Designing a minibinder against KTx type I

The surface this binder covers on KTx type I, from the sea anemone Calliactis polypus, is made of short helices and their neighboring loops. It mixes tyrosines and aliphatic side chains with serines and a few charged groups.

The target sequence is LEADLLSHESCRYISSNRYCGHDYMDKLCNTTCNCKDVLSEFSCGVLKKDGQCNKADIQAKCKLTCDKC

The 79-residue starting binder is SELERVEQKAKNILSKKIISINEVMRVTKEAEKYASGKIRFALKILYKMSENARKAGSSQSPHRTLAKILLELVQIQLN

Structure prediction before any mutation:
């Protein structure tokens, strides 16, 4: 996987505001823009609210939700 | 160079307690004038992101992040 060329904070902003896929943005933030949850947004949200983002298997399945990109 | 002056302007924006989104937008357009290739396209998108943040009435945290993106893009172009 290609690394992000911008800082983590910058790429998080671009991704969370849905600018991935615009022109060069996905190249600048390739890892972050291609980072997604395996589980549904609802399931990962519940797991995060429940405090499970420190568990390795949850991090792997909910990378975006747990901010582990 | 002109991009080096733009880089300093971006640093000056970030040095302030209050981030002016209008100044971020102005300096982004200035950077776009001197940038080339893929960075020029990214600066166009940054301008749009900044415009949307202004229209939404966003807080200071998004404005500071947008200024950071501006500086980072200019620095990539300079390298």
């Amino acid at each position: 996987l290609e690394a992000d060329l911008l800082s983590h904070e910058s790429c998080r902003y671009i991704s969370s505001n849905r600018y991935c896929g615009h022109d060069y943005m996905d190249k600048l933030c390739n890892t972050t823009c291609n980072c997604k949850d395996v589980l549904s947004e609802f399931s990962c949200g519940v797991l995060k609210k429940d405090g499970q983002c420190n568990k390795a298997d949850i991090q792997a399945k909910c990378k975006l939700t747990c901010d582990k990109c | 160079s002109e991009l080096e002056r733009v880089e300093q302007k971006a640093k000056n924006i970030l040095s302030k307690k209050i981030i002016s989104i209008n100044e971020v937008m102005r300096v982004t357009k200035e950077a776009e004038k001197y940038a080339s290739g893929k960075i020029r396209f990214a600066l166009k998108i940054l301008y749009k992101m900044s415009e949307n943040a202004r229209k939404a009435g966003s807080s200071q945290s998004p404005h500071r992040t947008l200024a950071k993106i501006l500086l980072e893009l200019v620095q990539i172009q300079l390298n």

Binder helix 3 lies against target residues Y19, H22, D23, Y24 and M25 and reaches Y13 and I14. Helix 4 shares that pair and also meets target S7, E9, S10 and L28. Nothing here is measured; structures and binding effects alike are computational predictions. Every mutation is in the binder, and each trial starts from the best design so far and is compared with it.

1. K48 on helix 3 grazes target Y19, and K68 on helix 4 forms a salt bridge with target E9. What happens with K48→Y and K68→R? The pair is computed to be slightly favorable and is carried forward. Y48 rests against target Y19 and H22, while R68 only brushes S7, E9 and S10. The added aromatic packing may outweigh the lost salt bridge, though the two effects cannot be separated.

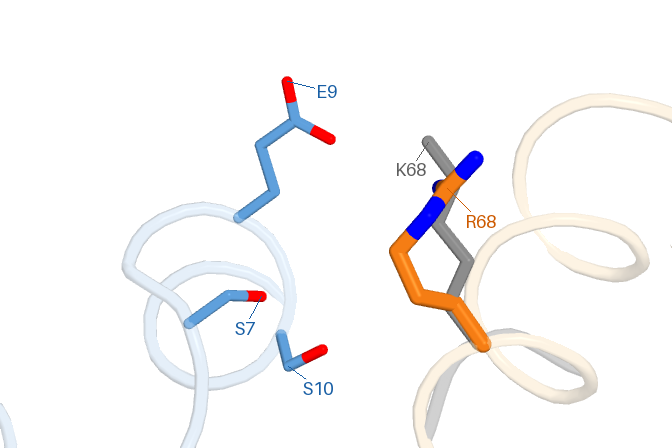
K68→R is shown near target S7, E9 and S10, with the old side chain gray, the new one orange and target residues blue. The close-ups each come from a single predicted structure, whose polar contacts are dashed; the text goes by what most predictions agree on, which may be fewer bonds.

2. K38 touches target Y24, I45 meets H22 and M25, and T65 lies against Y13. How do K38→L, I45→F and T65→I fare together? The result is expected to be a stronger binder and becomes the best design so far. Each position keeps its partners and adds one: target K27 for L38, Y19 for F45 and E9 for I65. Broader nonpolar coverage is a plausible reason, with the credit going to the group.

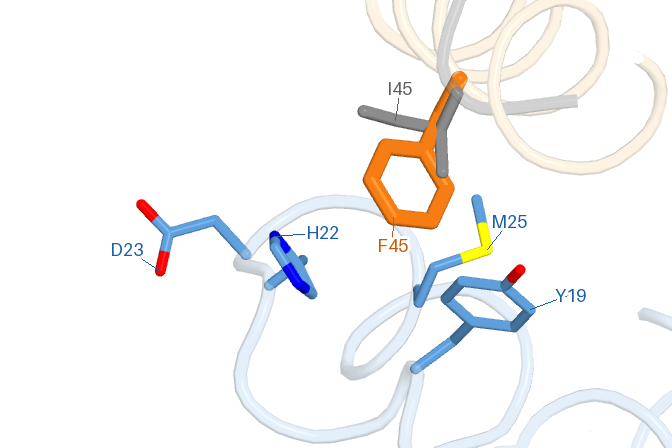
I45→F is shown with target Y19, H22, D23 and M25.

3. F41 leans on target Y24, F45 spans Y19, H22 and M25, and I65 meets E9 and Y13. What follows from F41→K, F45→L and I65→V? Predicted binding is about the same, and the mutations are not kept. L45 loses target Y19, K41 gains a hydrogen bond to Y24, and V65 retains both partners. Gains and losses may cancel.

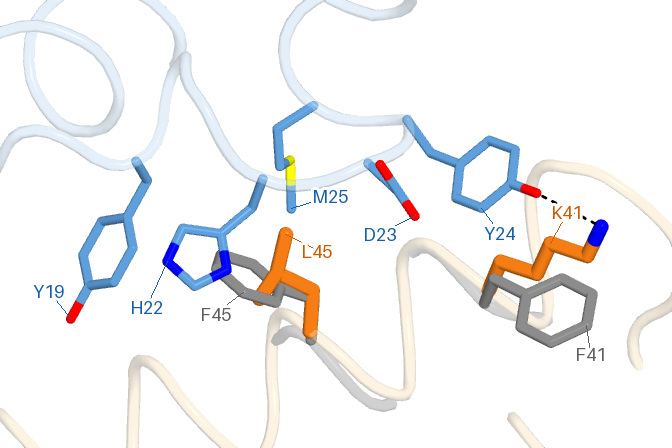
F45→L and F41→K appear beside target Y19, H22, D23, Y24 and M25.

4. What about F45→L with R68→K, replacing the ring beside target Y19, H22 and M25 and an arginine that just reaches S10? This is computed to be unfavorable and is dropped. K68 restores the salt bridge to target E9, but L45 loses Y19, and binder L73 loses L28. The recovered charge pair apparently cannot make up for the altered packing.

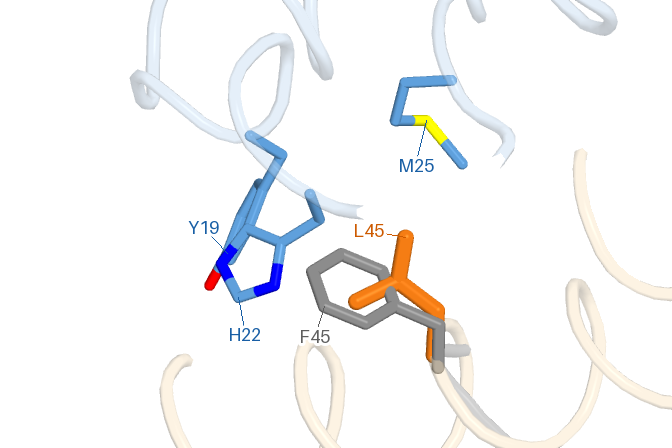
F45→L is shown with target Y19, H22 and M25.

5. One turn beyond F45 and its three partners, M49 contacts target I14 and Y19, while P62 on helix 4 skims Y13. Where do F45→M, M49→I and P62→E lead? The variant is expected to be a weaker binder and is set aside. M45 keeps the ring's partners and E62 hydrogen-bonds to target Y13, but both I49 and binder I69 lose target I14. Uncovering I14 or giving up the flat ring could be responsible.

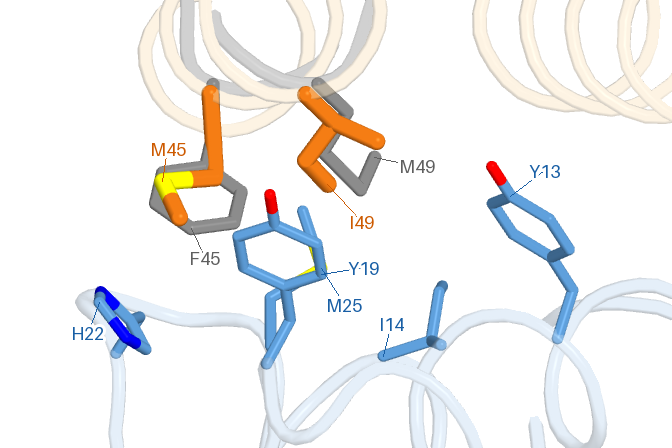
F45→M and M49→I appear with target Y13, I14, Y19, H22 and M25.

6. Binder F45 and Y48 both press against target Y19. What do F45→L and Y48→Q do? They are computed to be unfavorable, so both rings stay. L45 reaches only target H22 and M25, and Q48 makes no lasting contact. Removing two aromatic neighbors of Y19 at once probably leaves it poorly covered.

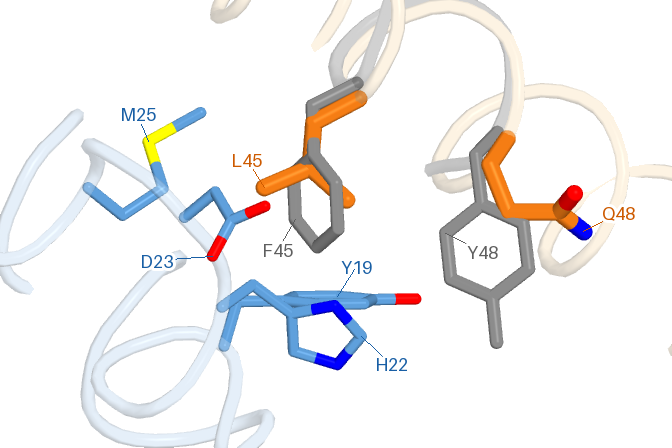
F45→L and Y48→Q are shown near target Y19, H22, D23 and M25.

7. F41 touches target Y24, P62 skims Y13, and E72 on helix 4 hydrogen-bonds to the S7 and S10 side chains and the S7 backbone. What comes of F41→L, P62→L and E72→Y? This design is expected to be a far weaker binder and is discarded. Its placement on the target is too uncertain for new contacts to be read. Tyrosine cannot reproduce a carboxylate's hydrogen bonds, so losing E72 is a reasonable suspect, although the other mutations may contribute.

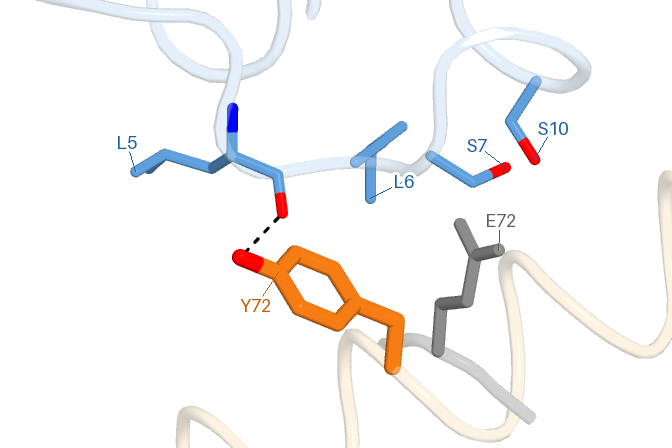
E72→Y is shown with target L5, L6, S7 and S10.

8. V6 on binder helix 1 has no regular target partner, and F41 rests on target Y24. How does the design respond to V6→I and F41→K? The pair is computed to be roughly neutral and is not adopted. I6 stays out of the interface, and K41 still lies against Y24. The hydrocarbon stem of lysine can perhaps stand in for the ring.

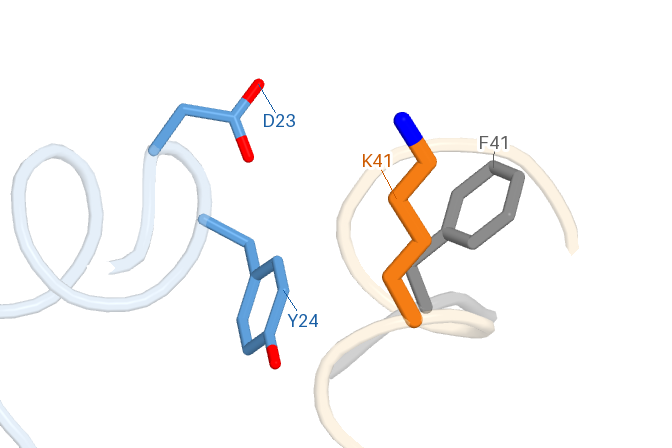
F41→K appears beside target D23 and Y24.

9. A42 on helix 3 only just reaches target M25 and L28, while L66 on helix 4 contacts Y13. What is the effect of A42→F and L66→I? A weaker binder is expected, and neither is kept. F42 meets target Y24 and L28, I66 retains Y13, and binder L38 loses K27. These contacts do not readily explain the decline, though a bulky ring might crowd the interface.

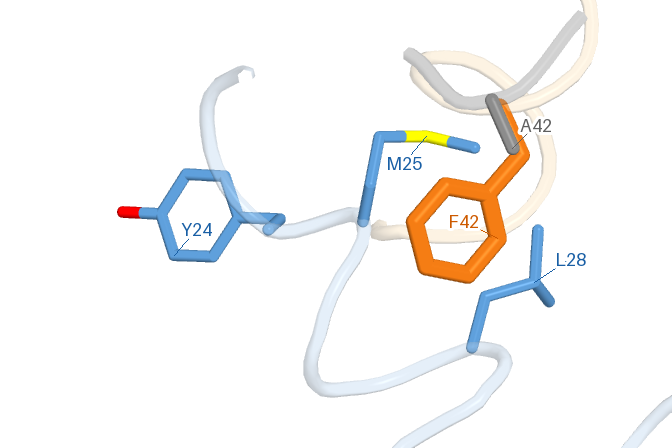
A42→F is shown with target Y24, M25 and L28.

10. With F41 on target Y24 and F45 across Y19, H22 and M25, what if the only mutations are F41→K and F45→L? They are computed to be slightly unfavorable and are left behind. K41 holds on to Y24, while L45 again misses Y19. Leucine seems too small to span this patch, although the level result in trial 3 suggests the cost can be modest or offset.

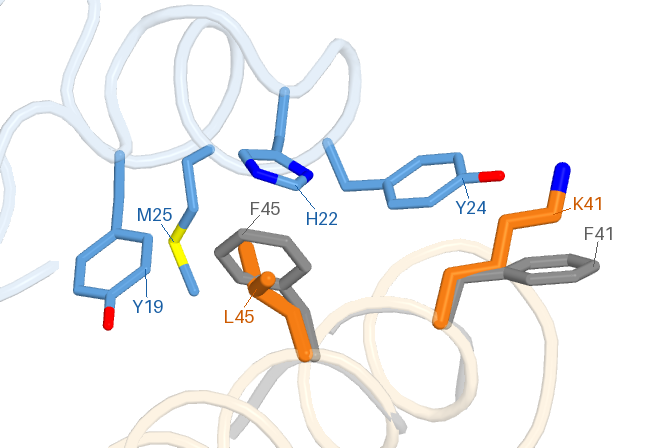
F45→L and F41→K are shown with target Y19, H22, Y24 and M25.

11. M49 lies against target I14 and Y19, and I65 against E9 and Y13. How do M49→V and I65→W turn out? The variant is expected to be a weaker binder and goes no further. W65 keeps the same partners, V49 loses I14, and binder N52 loses its hydrogen bond to target Y19. As in trial 5, a branched residue at 49 may lack methionine's reach, but the large tryptophan could also displace its neighbors.

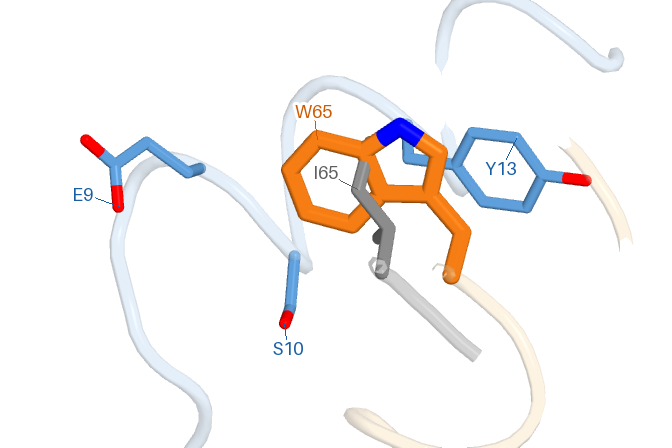
I65→W appears with target E9, S10 and Y13.

12. What should we expect from F41→K and P62→A, where the ring touches target Y24 and the proline grazes Y13? Computed binding hardly changes, and the best design so far stands. K41 keeps Y24, and A62 is just as lightly engaged with Y13. Neither original side chain appears essential.

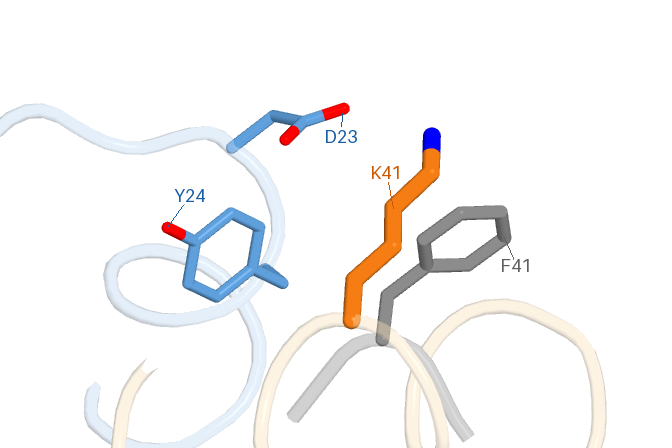
F41→K is shown near target D23 and Y24.

13. L38 contacts target Y24 and K27, and I65 contacts E9 and Y13. What happens with L38→K and I65→V? The pair is computed to be about neutral and is not carried forward. K38 keeps only Y24, while V65 keeps both partners. These positions seem tolerant, which hints that F45 matters in trial 2 without proving it.

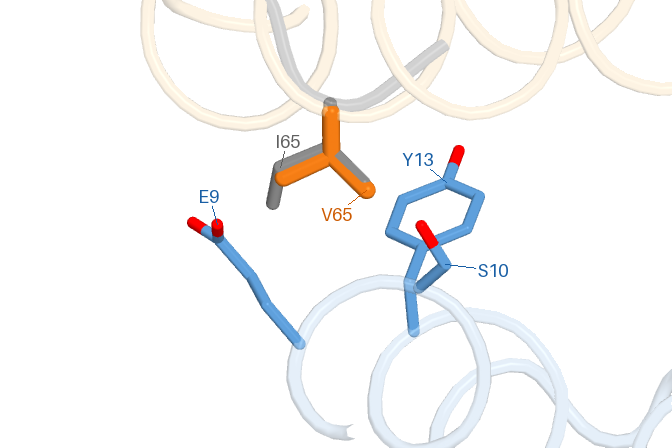
I65→V is shown beside target E9, S10 and Y13.

14. L73 on helix 4 sits against target L28, and F41 against Y24. Where do F41→K and L73→M take us? This is expected to be a stronger binder and becomes the best design so far. M73 contacts target M25, binder L38 picks up L28, and A42 and F45 join K41 around target Y24. Since F41→K also occurs in several neutral trials, a better fit of the flexible methionine is a plausible explanation, but neither mutation is tested alone.

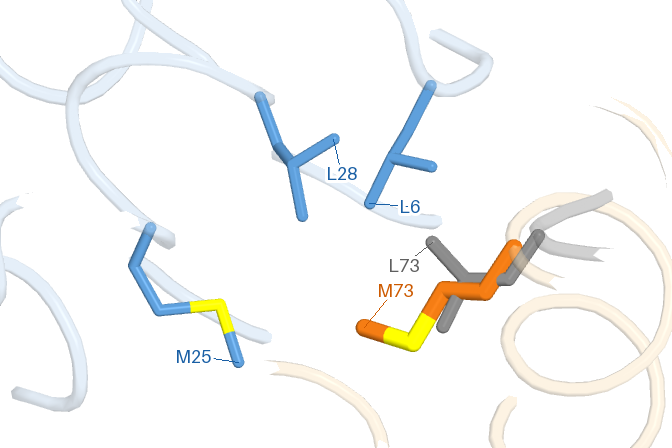
L73→M appears with target L6, M25 and L28.

15. A42 now touches target Y24, F45 spans Y19, H22, Y24 and M25, and M49 meets Y13 and Y19. What do A42→M, F45→L and M49→W bring? They are computed to be strongly unfavorable and are rejected. M42 reaches target Y24, M25 and L28, and W49 reaches I14, Y19 and M25, but L45 keeps only H22, and binder N52 loses its hydrogen bond to Y19. Two larger residues flanking a smaller one may disturb how helix 3 sits.

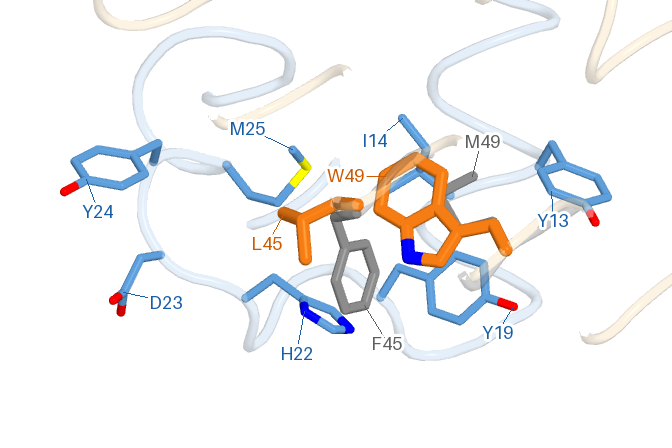
M49→W and F45→L are shown among target Y13, I14, Y19, H22, Y24 and M25.

The best design overall comes from trial 14 and carries K38→L, F41→K, I45→F, K48→Y, T65→I, K68→R and L73→M. It is expected to be a far stronger binder than the start, with moderate confidence in its modelled interface.

Its sequence is SELERVEQKAKNILSKKIISINEVMRVTKEAEKYASGLIRKALKFLYYMSENARKAGSSQSPHRILARILLEMVQIQLN

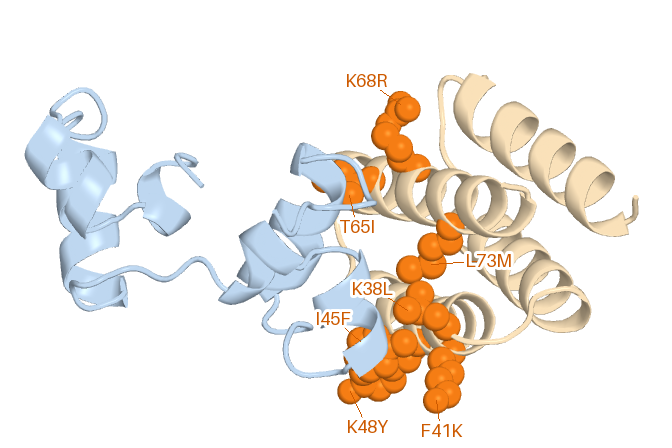
The whole final complex shows the target in pale blue and the binder in pale orange, with side chains that differ from the start as orange spheres.

What, then, does this target want from a binder? On helix 3, the predictions favor an aromatic F45 spanning target Y19, H22, Y24 and M25, a flexible M49 beside Y13 and Y19, and a polar N52 hydrogen-bonding to Y19. A small residue seems to suit position 42, while 38 and 41 accept either lysine or a hydrophobic side chain against target Y24.

On helix 4, they favor nonpolar I65, L66 and I69 over target Y13 and I14, methionine at 73 against M25, and the E72 carboxylate facing S7 and S10. A salt bridge to target E9 appears dispensable. Although the evidence comes from combined mutations, the predictions argue against removing the ring at 45, enlarging 42, placing branched or bulky residues at 49, and giving up the hydrogen bonds of E72.